Minibinder variants against a Clostridium JAB domain-containing protein

The target was a JAB domain-containing protein from Clostridium.

Target sequence: MTYKYIKPFYVNFDKEILVAITLDSKNYVTSISIVSIGTINTLHTTPVEVFKTAIITNSISILLVHNHPSGDPTPSKTDIEETLRFVESGELLGIKLLDHIILGDNTFFSFKKNNII

Starting binder sequence: QEEEEEQENIIVAIIEIIAIRIKILKEQQEEDGDRVITPRTLRRAMVRAIKRYNRENGVSFIAKEMEEDEDGNIILTTANGRPITIYFLAAQ

Folding the sequences together gives this model.
């Protein structure tokens, strides 16, 4: 999946919100899940919470999106460690994590574009 | 290939709508003082944001119908007839 047309967006919100977008074998979006709300600067989310809607909808891949209230989309060490854990979980489940996008103030960070995943 | 680009456009639009609605809910929460962002409040904001986005940008890929299932999830039907379910898991 390419992000050539994704414009950076700033979400002026004092809490992190994690969203999972699930896709089927034809690469169509099947669901959008609001996975977590209210964890400032830290996502303490289990693989079950991230992947369960993909399982329910028989999806083969997911896209993760969350915001940094600071406006700086640079991933923290925890963001990186948790994302790599989700990559491993997805490989075990057969549900590929295509990318993790962090939204900042008119900018974004893509784990895929930065070769972290 | 044209279908892949269509799905990327849908994903971009959804990300934009979610970001806008989170901002609006934050502004609403600050005005209310006691109000907490709930899954129901977020769901309503997202539905309104999708309708506004489609109208303002001349797109119709998430515009045909919106339904609510038995669990309170929102089911959107794209212009091509495919369903997309919005789950509010953080409400648990």
């Amino acid at each position: 999946m390419t992000y050539k047309y994704i414009k950076p967006f700033y979400v002026n919100f004092d809490k992190e919100i994690l969203v999972a977008i699930t896709l089927d074998s034809k690469n169509y979006v099947t669901s959008i899940s609001i996975v977590s709300i209210g964890t400032i600067n830290t996502l303490h989310t289990t693989p079950v919470e991230v992947f369960k809607t993909a399982i329910i909808t028989n999806s083969i891949s997911i896209l993760l999106v969350h915001n940094h209230p600071s406006g700086d989309p640079t991933p923290s060490k925890t963001d990186i460690e948790e994302t790599l854990r989700f990559v491993e979980s997805g490989e075990l489940l057969g549900i590929k994590l295509l990318d993790h996008i962090i939204l900042g103030d008119n900018t974004f960070f893509s784990f895929k574009k930065n070769n972290i995943i | 290939q044209e279908e892949e680009e269509e799905q990327e456009n849908i994903i971009v639009a959804i990300i934009e709508i979610i970001a806008i609605r989170i901002k609006i809910l934050k502004e609403q929460q600050e005005e209310d003082g006691d109000r907490v962002i709930t899954p129901r409040t977020l769901r309503r904001a997202m539905v309104r944001a999708i309708k506004r986005y489609n109208r303002e940008n001349g797109v119709s890929f998430i515009a045909k119908e919106m339904e609510e299932d038995e669990d309170g999830n929102i089911i959107l039907t794209t212009a091509n007839g495919r369903p997309i379910t919005i789950y509010f898991l953080a409400a648990q």

All structures and binding outcomes here were computed, not measured.

With I10V, in the binder's first helix, the predicted complex was about as tight as with the starting design, which remained the incumbent (the best design so far). Neither side chain touched the target steadily, so losing a methyl group probably cost little.

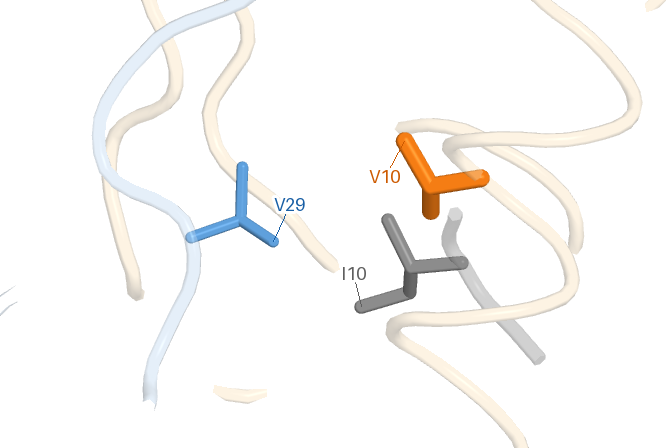
Binder mutation I10V with target V29, showing the old side chain in gray, the new one in orange and target residues in blue. Dashes in these pictures mark polar contacts in a single prediction; the description keeps to bonds found in a majority of the models.

The E16L mutant, also in the first helix, looked like a wash in the predictions. Leucine lay against target F9 as glutamate had. The pose shifted, and binder Q7 and I11 lost contact with target V29, with no evident net effect.

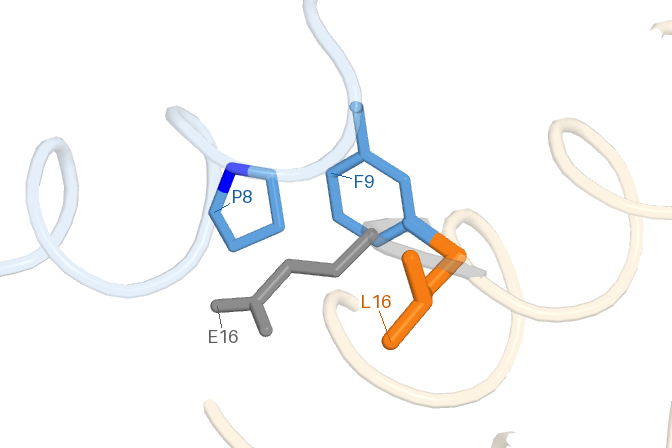
Binder mutation E16L with target P8 and F9.

Q7E, near the start of that helix, was predicted to make the binder neither tighter nor looser. Glutamate, similar in shape to glutamine, kept the contact with target Y28 and the hydrogen bond to the backbone of V29, and also touched N27.

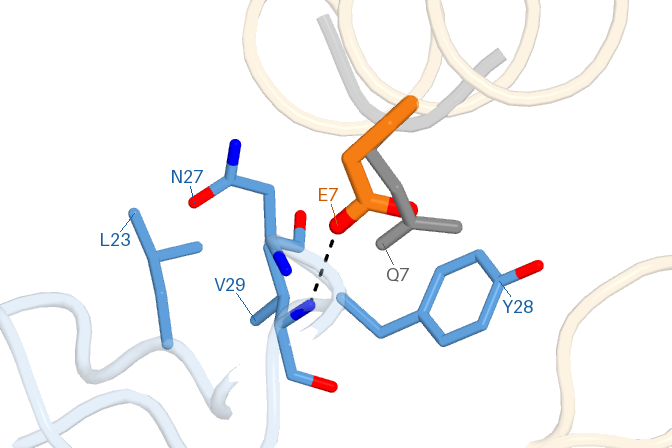
Binder mutation Q7E with target L23, N27, Y28 and V29.

The modelled complex bearing I14V was no different in strength from the incumbent's. Both side chains reached from the first helix to target I32, so the smaller branched residue apparently sufficed.

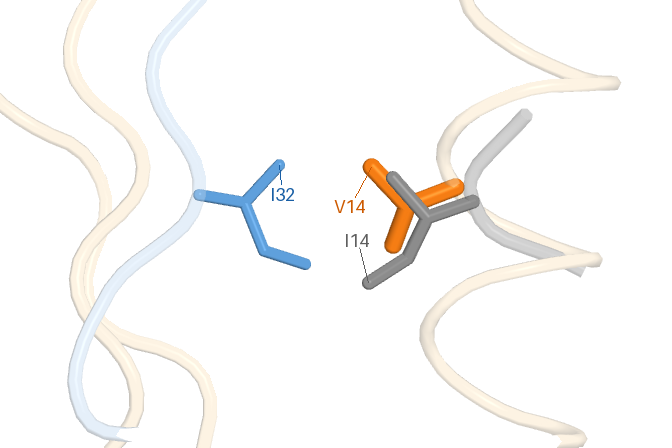
Binder mutation I14V with target I32, the old binder laid onto the new pose.

The I22K mutant looked like a step backward for predicted binding. Isoleucine, further along the first helix, had rested against target F13 and I17. Lysine gave no reliable pose, possibly because a charge suited that nonpolar patch poorly.

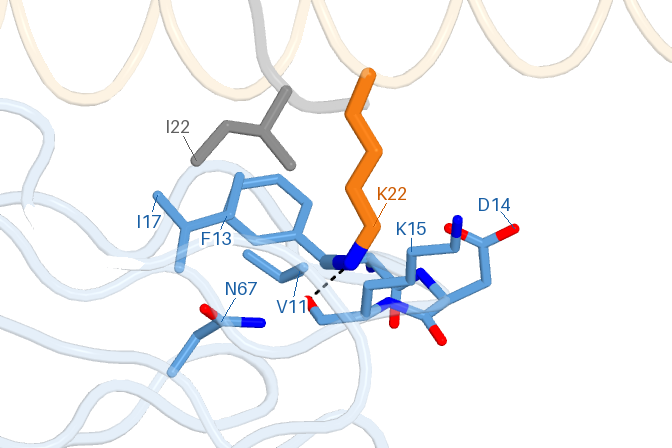
Binder mutation I22K with target V11, F13, D14, K15, I17 and N67.

F88D, in the binder's C-terminal loop, made for a far looser binder in the predictions. Phenylalanine had leaned on target I34, whereas the variant could not be placed with confidence. A carboxylate was probably unwelcome beside that hydrophobic side chain.

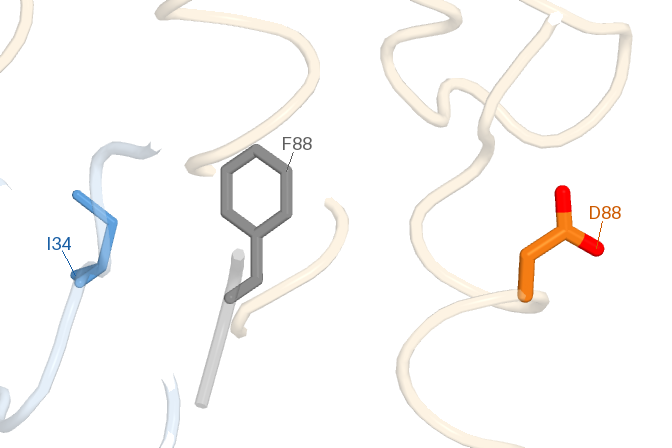
Binder mutation F88D with target I34, the variant laid onto the earlier design's pose.

With L42I, in the second helix, the complex was expected to be about as tight as before. Leucine had only grazed target I34 and I37, and isoleucine made no lasting contact, so there seemed little to lose.

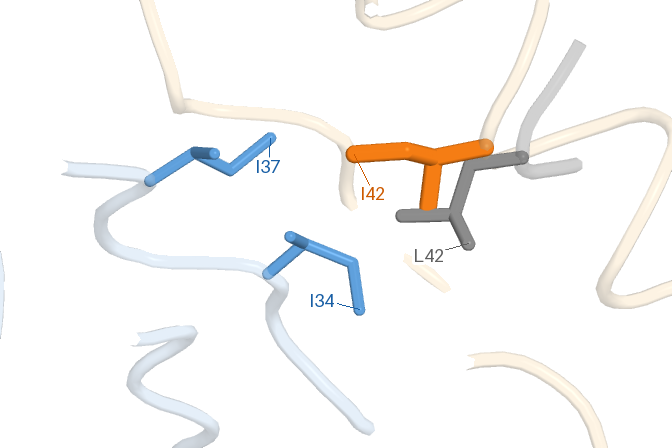
Binder mutation L42I with target I34 and I37.

The N9R mutant looked like an improvement in predicted binding and became the incumbent. Asparagine, in the first helix, had made no steady contact. The longer arginine reached target Y5, lying against it and forming a hydrogen bond, which plausibly explained the gain.

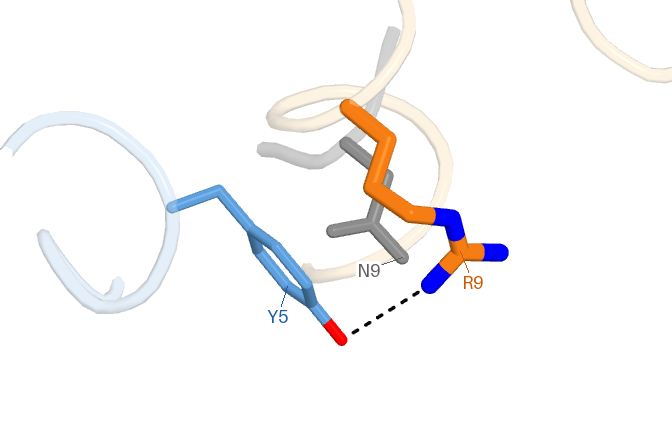
Binder mutation N9R with target Y5, the old binder laid onto the new pose.

L89P, in the C-terminal loop, was predicted to tighten binding and was carried forward with N9R. Leucine had touched target S33 and K52 and made a backbone hydrogen bond with I34. Proline, which has no amide hydrogen to donate, lost these contacts and sat against I34 instead. Binder I11 and I15 also gained contact with target L63 and L103, respectively. A stiffer loop may have helped seat the binder.

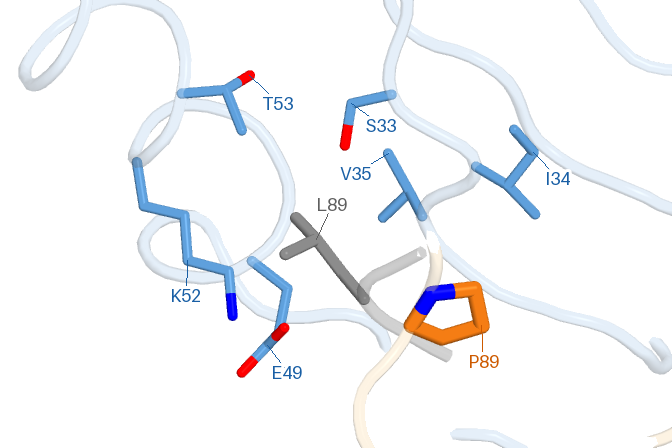
Binder mutation L89P with target S33, I34, V35, E49, K52 and T53.

The predicted complex with I86E was far looser than with the incumbent. Isoleucine, in the binder's third strand, had packed against target I32. Glutamate left no dependable pose, suggesting a high cost for burying a charge where the strands paired.

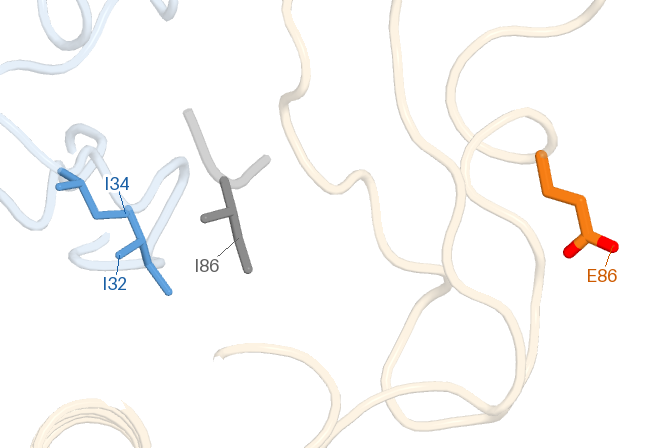
Binder mutation I86E with target I32 and I34, the variant laid onto the earlier design's pose.

The N57A mutant, in the second helix, came out even with the incumbent in the modelling. Alanine gave up the hydrogen bond to target K7, while binder E8 gained bonds to the backbone of target T2 and Y3. Either the lost bond mattered little or the new ones offset it.

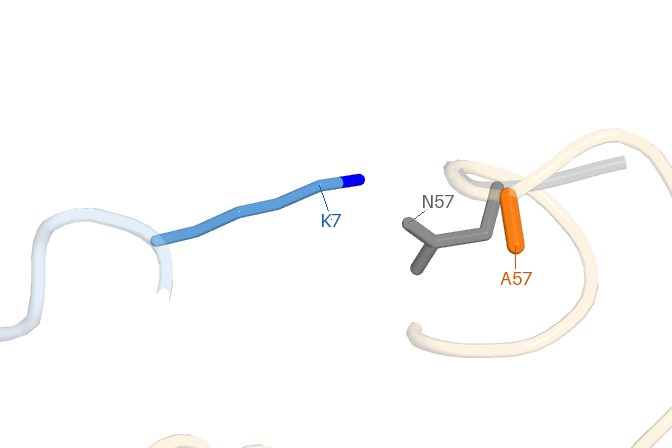
Binder mutation N57A with target K7.

K23L was expected to leave the binder neither tighter nor looser. Both lysine and leucine merely brushed target Y10 from the first helix, so charge at this peripheral position seemed unimportant.

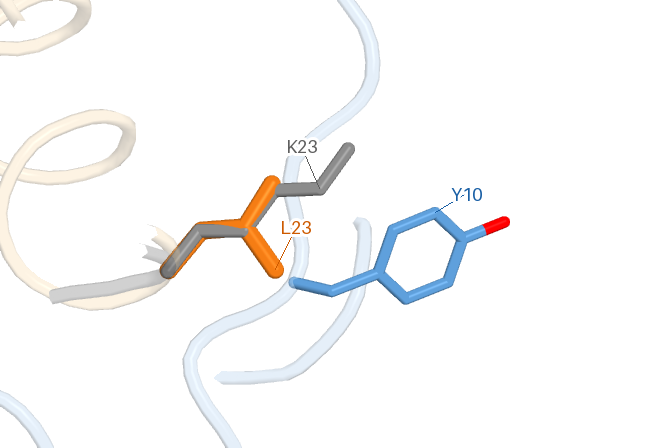
Binder mutation K23L with target Y10.

The complex bearing Y87L, in the C-terminal loop, was computed to be about as tight as the incumbent's. Leucine kept tyrosine's contacts with target S33 and T53 and its backbone hydrogen bond with I32, but lost the S31 contact and the backbone bond with I34. Binder L42 and M46 gained packing on target I34 and I32, respectively, perhaps in compensation.

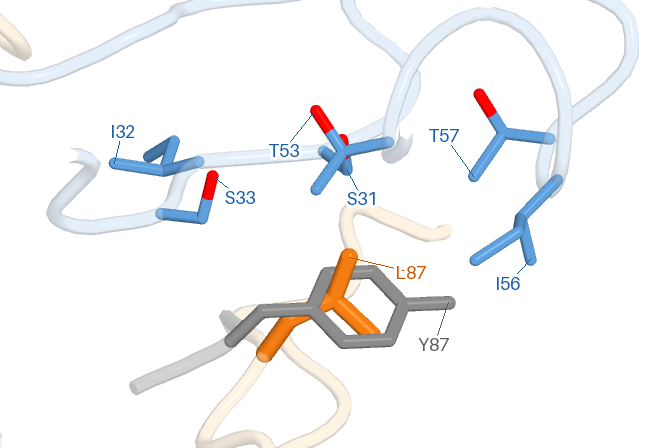
Binder mutation Y87L with target S31, I32, S33, T53, I56 and T57.

The I22R mutant looked like a setback for predicted affinity. In the incumbent, isoleucine met target V11, F13 and N67. Arginine kept the latter two but lost V11, and packing on target Y3, I6 and L63 disappeared elsewhere along the helix. As with lysine, a long, charged side chain seemed a poor substitute here.

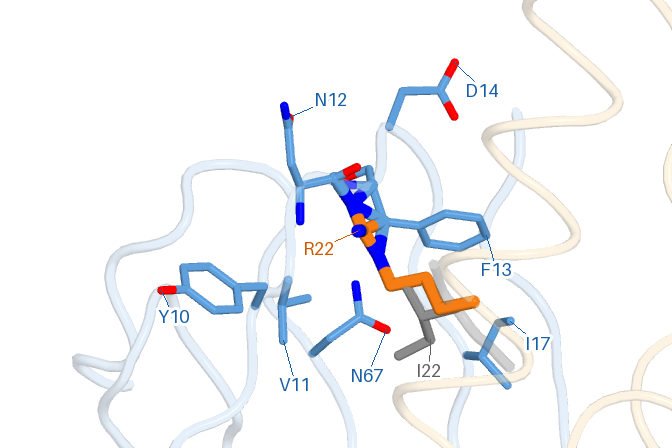
Binder mutation I22R with target Y10, V11, N12, F13, D14, I17 and N67.

Q7M was predicted to make the binder far looser. Glutamine had rested on target Y28, whereas methionine touched M1, L23 and N27. Binder E5 gained a salt bridge with target K4, but binder I15 lost target Y3, and binder E16 lost target I6 and its hydrogen bond to the K7 backbone. Since glutamate had been tolerated earlier, the nonpolar methionine may have drawn the helix into a less favorable arrangement.

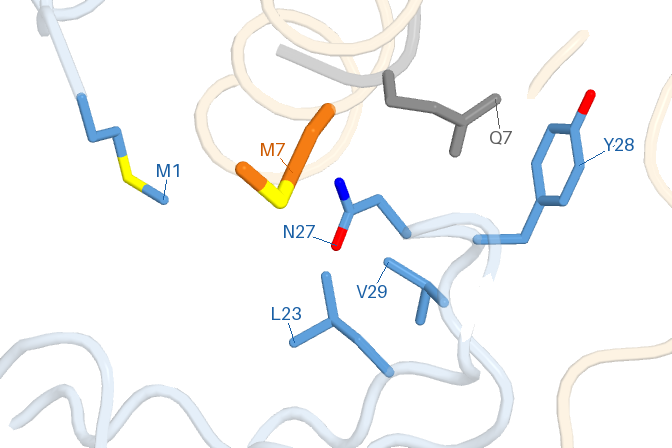
Binder mutation Q7M with target M1, L23, N27, Y28 and V29.

With E8L, at the next position, the modelled complex was far looser than with the incumbent. Leucine traded glutamate's hydrogen bond to target T2 for packing on M1. The same binder I15 and E16 contacts were lost as with Q7M, suggesting a poorer fit between the helix and the target's N-terminal segment.

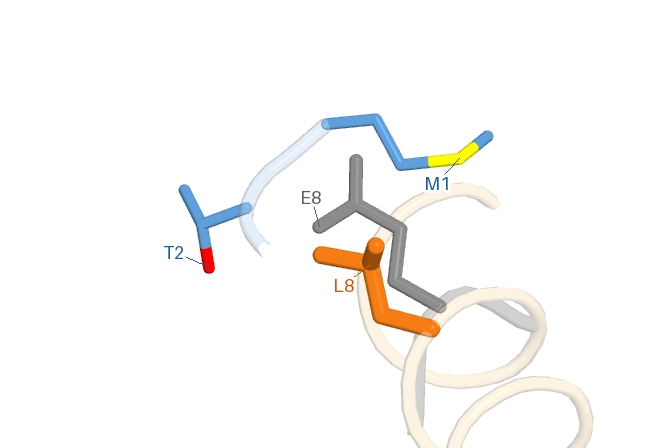
Binder mutation E8L with target M1 and T2.

The F88M mutant looked like a step forward in predicted binding and became the incumbent. Methionine did not keep phenylalanine's contact with target I34, which binder L42 now touched. Binder Y87 gained target T57 but lost its backbone bond with I34. These contacts did not clearly explain the gain, though the contrast with aspartate suggested that an uncharged, nonpolar residue suited the position.

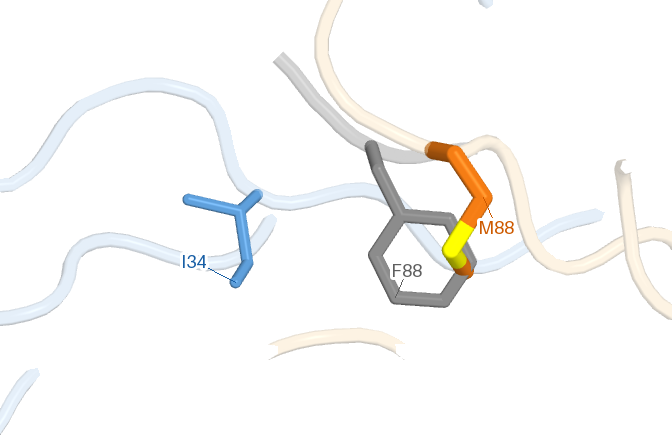
Binder mutation F88M with target I34.

The best design overall combined N9R, L89P and F88M. It had a confidently modelled interface and was predicted to bind far better than the starting design.

Final binder sequence: QEEEEEQERIIVAIIEIIAIRIKILKEQQEEDGDRVITPRTLRRAMVRAIKRYNRENGVSFIAKEMEEDEDGNIILTTANGRPITIYMPAAQ

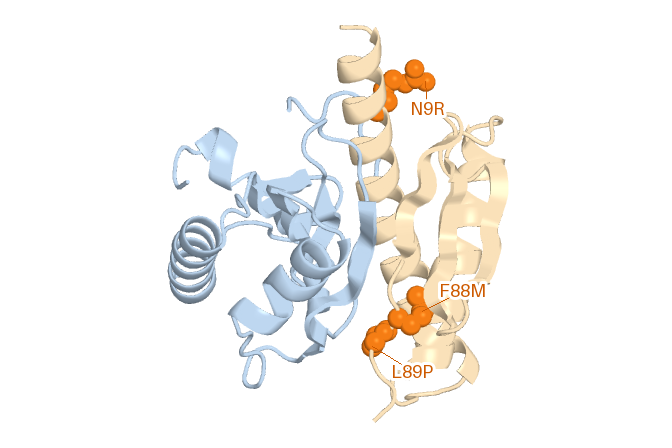
The final complex, with the target in pale blue, the binder in pale orange and side chains that differ from the start as orange spheres.

Overall, the predictions favored a binder that laid its first helix along the target's N-terminal segment and paired its third strand with the backbone of target T30 and I32. Hydrophobic side chains carried much of this interface, notably binder I22 against target V11 and F13, and binder I14, I84 and I86 around target I32. Valine sufficed at binder position 14, and leucine at 87. The C-terminal loop did best with methionine at 88 and proline at 89.

Early in the first helix, the predictions favored polar residues: glutamine or glutamate at binder position 7, glutamate at 8 and arginine at 9, although the arginine's contact with target Y5 was not evident in the final model. Binder positions 10, 16, 23, 42 and 57 tolerated the mutations tried, without gain. The changes to avoid were a positive charge at binder position 22, a negative charge at 86 or 88, methionine at 7 and leucine at 8.